# Shaping a nanobody against a cobalt transporter's substrate-binding protein

Our target is the substrate-binding protein of a cobalt ABC transporter, or possibly one domain of it.

Target sequence: MKKTLSLAIAALSLTATAQAHQVWIEQPAGKPPVIRFGEFAENLREASPGYLDSFGKMSATLITAKGEAPLTVTKAADGFTLSGKVDKKDGLVAESPMSALRKFKQGGGEALETWFQMSARYVPTTAAAVAPKLVMDIVPTGQAGEFEVVLKGQPLPKAKLVAMVDSGWEQTAYTDAQGKARFVLPWKTQYVLRAMHIDRTPGERPAANGPEHYDAIGYVSTLTFVKPDGVAPLPAAPVRPPNKLPAAAAPAAPAAAAPAAPAAAAPAK

Its site combines strands bearing aromatic and methionine side chains, nearby helices and loops, and a proline-rich stretch toward the C-terminus. Our binder is a nanobody of 115 residues, numbered sequentially along the chain.

Starting sequence: QVQLQESGGGLVQAGGSLRLSCAASGSISDDYMPTWYRQAPGKQREWVATMNIVGVIEYASSVEGRFTLSRDNAKNTVYLQMNSLKPEDTAVYYCNLKGLFENYWGQGTQVTVSS

Every structure and outcome we discuss is computed, not measured in a laboratory. We compare each design with the baseline, the best design so far.

## E58Q

For the E58Q variant, we'd expect stronger binding than the starting design's. In CDR2, glutamate rests against target P241. Glutamine instead hydrogen-bonds to the backbone of target P242 and K244 and lies against N243. Its amide can donate hydrogen bonds as well as accept them, which probably suits exposed backbone. We keep it.

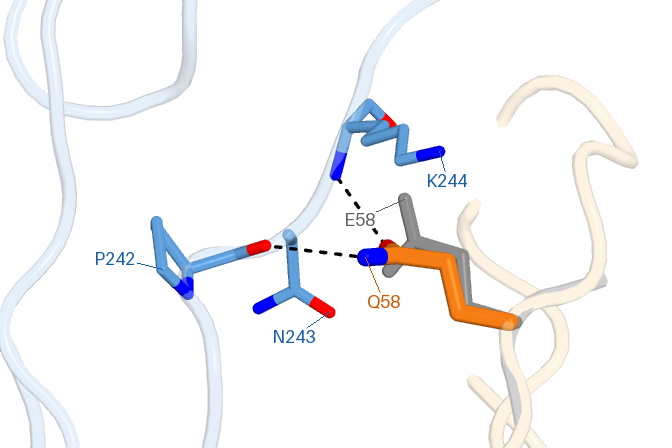
E58Q beside target P242, N243 and K244, with the old binder overlaid on the new pose: old side chain gray, new orange, target blue. Each close-up shows one of several predicted models, with close polar atoms joined by dashes; a bond that most other predictions lack is treated as absent in the text.

## M33R/K98N

M33R/K98N tightens the predicted hold on the target. In CDR1, arginine turns methionine's contact with target Y51 into a hydrogen bond, though it brings positive charge near target R240. In CDR3, lysine pairs with target E39 but also sits near R240, whereas neutral asparagine hydrogen-bonds to both. We can't divide the credit, and both changes join the baseline.

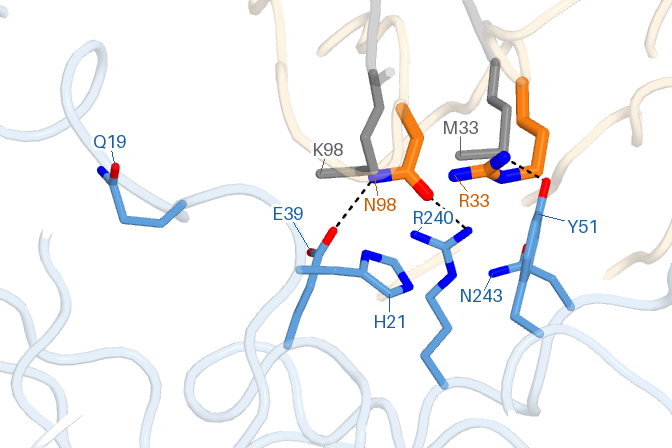
M33R/K98N with target E39, Y51 and R240.

## V54G

The V54G variant is modelled as a much stronger binder. Losing this CDR2 side chain nearly removes its contact with target P246, while binder N52 gains contact with target N243 and K244. Perhaps glycine lets the loop settle, but the contacts hardly explain so large a gain. We carry it forward.

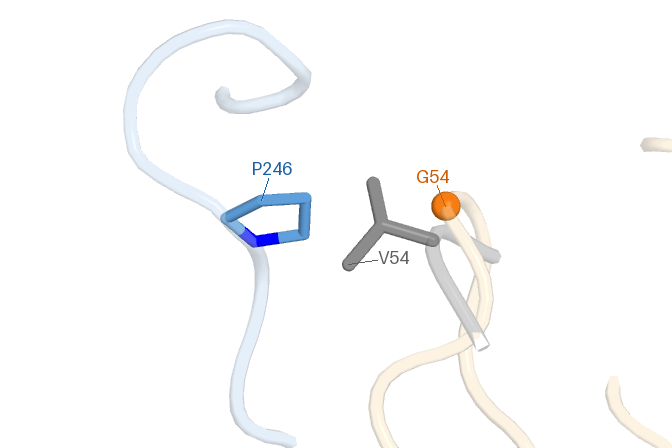
V54G near target P246.

## L100Y

Carrying L100Y, the binder is predicted to bind worse than the baseline. In CDR3, leucine touches target H21, Y51 and R102 and makes a backbone hydrogen bond with H21. Tyrosine retains all this and reaches target F37, but binder R33 loses its bond to Y51. The ring may disturb its neighbours, and leucine stays.

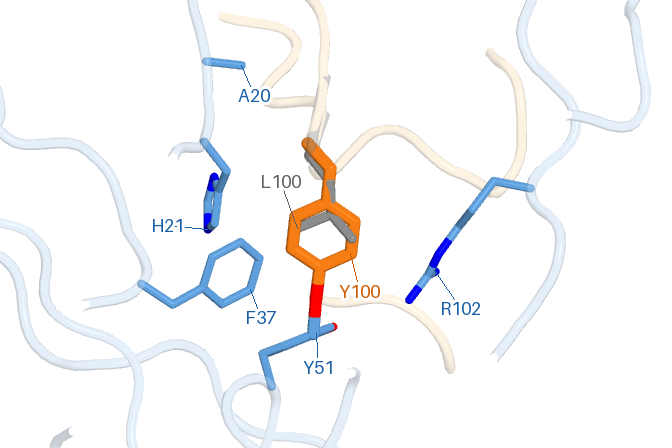
L100Y among target H21, F37, Y51 and R102.

## T50L

For T50L, the computed outcome is strongly negative. This CDR2 threonine hydrogen-bonds to target R240, while leucine merely leans against R240 and P241. Binder T35 picks up a bond to R240, but binder R33 and Q58 lose theirs to target Y51 and P242. A small polar side chain seems to fit better here.

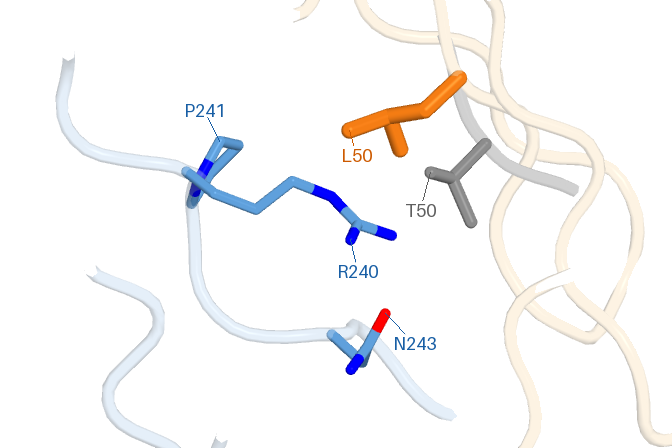
T50L beside target R240, P241 and N243.

## T35E/E102G

With T35E/E102G, we'd expect weaker binding. The new glutamate at binder position 35 forms a salt bridge with target R240, which threonine only grazes. But glycine in CDR3 gives up contact with target F104, the pose shifts, and binder R33 leaves target Y51. Either change could be responsible, so we keep neither.

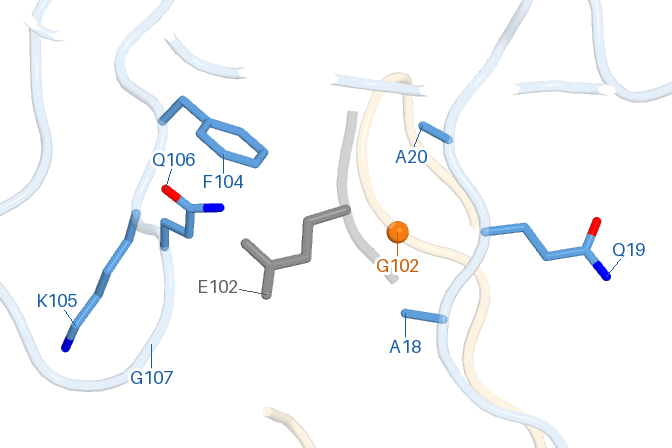
E102G with target A18, Q19 and F104.

## E102Y

E102Y loosens the modelled grip. Like glutamate, tyrosine lies against target F104, and it also reaches Q106. New hydrogen bonds appear elsewhere, while binder N52 loses contact with target K244. The contacts don't readily explain the decline, and the baseline stands.

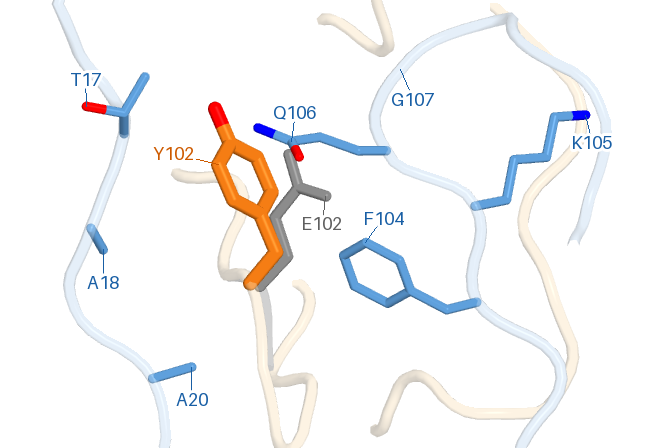
E102Y beside target F104, K105 and Q106.

## D31R/L100I

The D31R/L100I variant is a weaker binder in the prediction. In CDR1, arginine hydrogen-bonds to the backbone of target K103, which aspartate scarcely reaches. Isoleucine holds on to target H21 and Y51 but loses R102. Its branching may fit less well, though we can't separate the two changes.

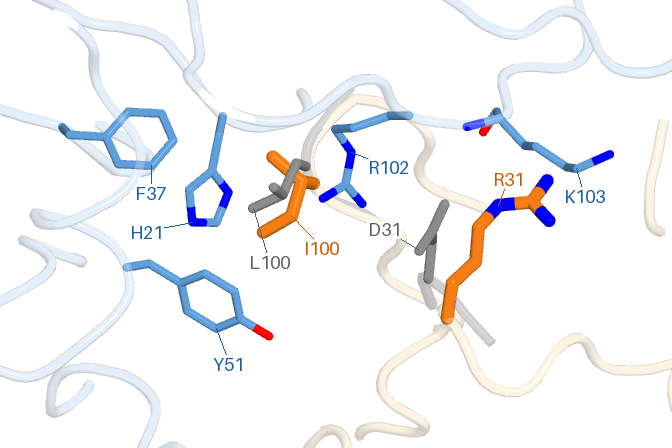
D31R/L100I with target H21, Y51, R102 and K103.

## L100Q

Carrying L100Q, the nanobody is expected to bind worse than the baseline. Glutamine preserves the backbone bond to target H21, touches F37 and hydrogen-bonds to R102, but loses leucine's contact with Y51. Together with the tyrosine result, this suggests that both shape and nonpolar character matter here.

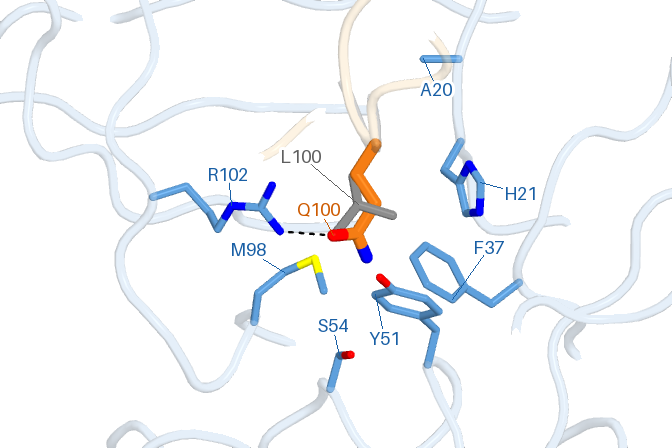
L100Q among target H21, F37, Y51 and R102.

## V56T

Computed against the baseline, V56T comes out about flat. In CDR2, valine rests against target K244 and P246, while the similarly sized threonine only brushes K244. Binder I53 takes up contact with P246, which may compensate. With no clear gain, we keep valine.

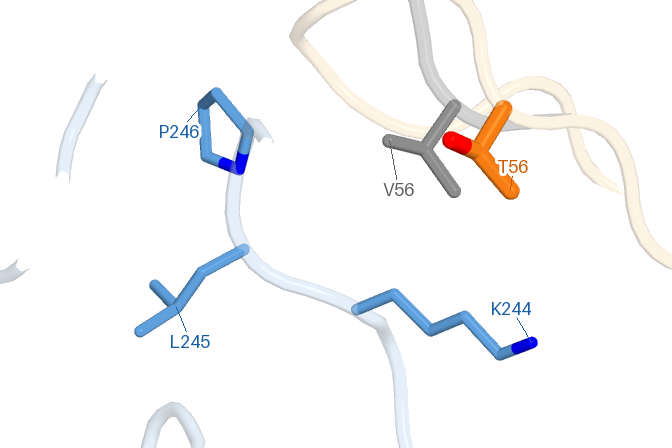
V56T near target K244, L245 and P246.

## L100Q/E102V

For L100Q/E102V, we'd expect far weaker binding. Glutamine again trades contact with target Y51 for a bond to R102. Valine still touches target F104, but the neighbouring binder F101 loses target V220. The drop exceeds that of L100Q alone, so E102V probably adds a cost in this setting.

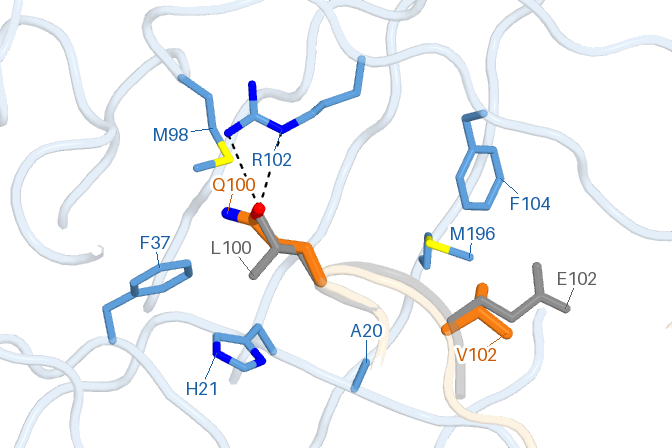
L100Q/E102V with target H21, F37, R102 and F104.

## G99S

G99S leaves the predicted hold looser. Both glycine and serine make only glancing contact with target A20 and H21, but binder N98, next door, loses its hydrogen bond to target R240. Glycine may allow a CDR3 shape that positions N98, so it stays.

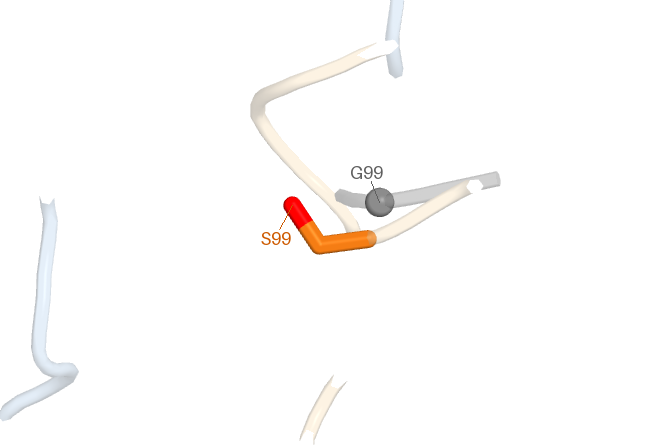
G99S, with no target residue close enough to be drawn.

## T50S/F101N

The T50S/F101N variant is predicted to be a far weaker binder, and it can't be placed reliably on the target. In the baseline, binder T50 bonds to target R240, and F101 nestles among target M98, R102, F104, F116, M118 and V220. Small, polar asparagine would fill that largely hydrophobic pocket poorly, but serine may share the blame.

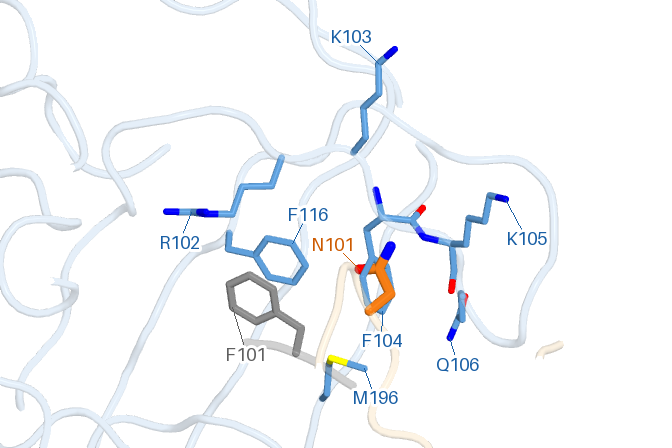
F101N laid onto the earlier design's pose, near target R102, F104 and F116.

## T50K/L100M

Carrying T50K/L100M, the binder fares far worse in the modelling, again without a trustworthy pose. Lysine would put positive charge where threonine bonds to target R240, and flexible methionine replaces leucine's fit against target H21, Y51 and R102. Charge repulsion is plausible, but neither change is tested alone.

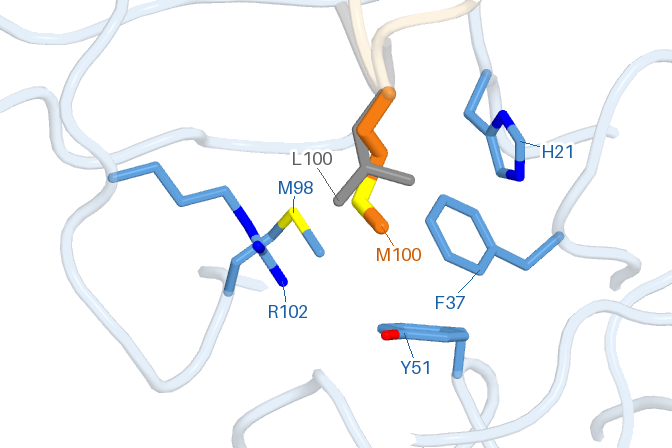
L100M with target H21, Y51 and R102.

## T50N/N52D

For T50N/N52D, the computed outcome is negative. Asparagine at binder position 50 loses the hydrogen bond to target R240. Aspartate retains N52's contacts with target N243 and K244, but binder Q58 loses its bond to K244's backbone. Either change could contribute, and we keep neither.

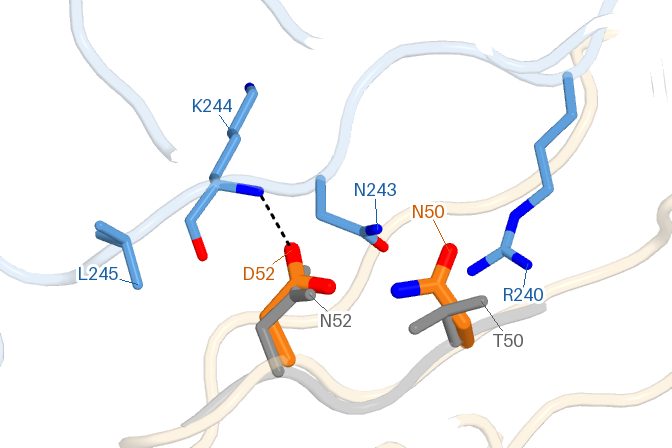
T50N/N52D beside target R240, N243 and K244.

## What this target wants

The best design combines M33R, V54G, E58Q and K98N. It has a confidently modelled interface and is predicted to bind far better than the start.

Final sequence: QVQLQESGGGLVQAGGSLRLSCAASGSISDDYRPTWYRQAPGKQREWVATMNIGGVIQYASSVEGRFTLSRDNAKNTVYLQMNSLKPEDTAVYYCNLNGLFENYWGQGTQVTVSS

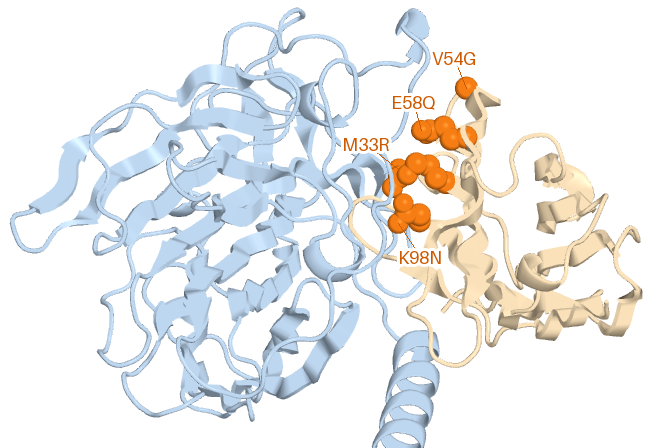
The final complex, target pale blue and binder pale orange, with side chains that differ from the start as orange spheres.

In CDR3, the predictions favor asparagine at 98 to bridge target E39 and R240, glycine at 99, and leucine at 100 against target H21, Y51 and R102. They also favor keeping phenylalanine at 101 in the hydrophobic pocket and glutamate at 102 beside target F104.

In CDR2, they favor threonine at 50 for target R240, glutamine at 58 for the backbone of the proline-rich stretch, and glycine at 54. Position 56 accepts valine or threonine. In CDR1, arginine at 33 bonds to target Y51, though its benefit is seen only together with K98N. Binder R45 adds a framework salt bridge to target E42.

The predictions discourage replacing binder T50, L100 or E102, since every design that does so scores below the baseline, alone or in combination. Above all, they discourage adding a contact at the expense of the fit around it.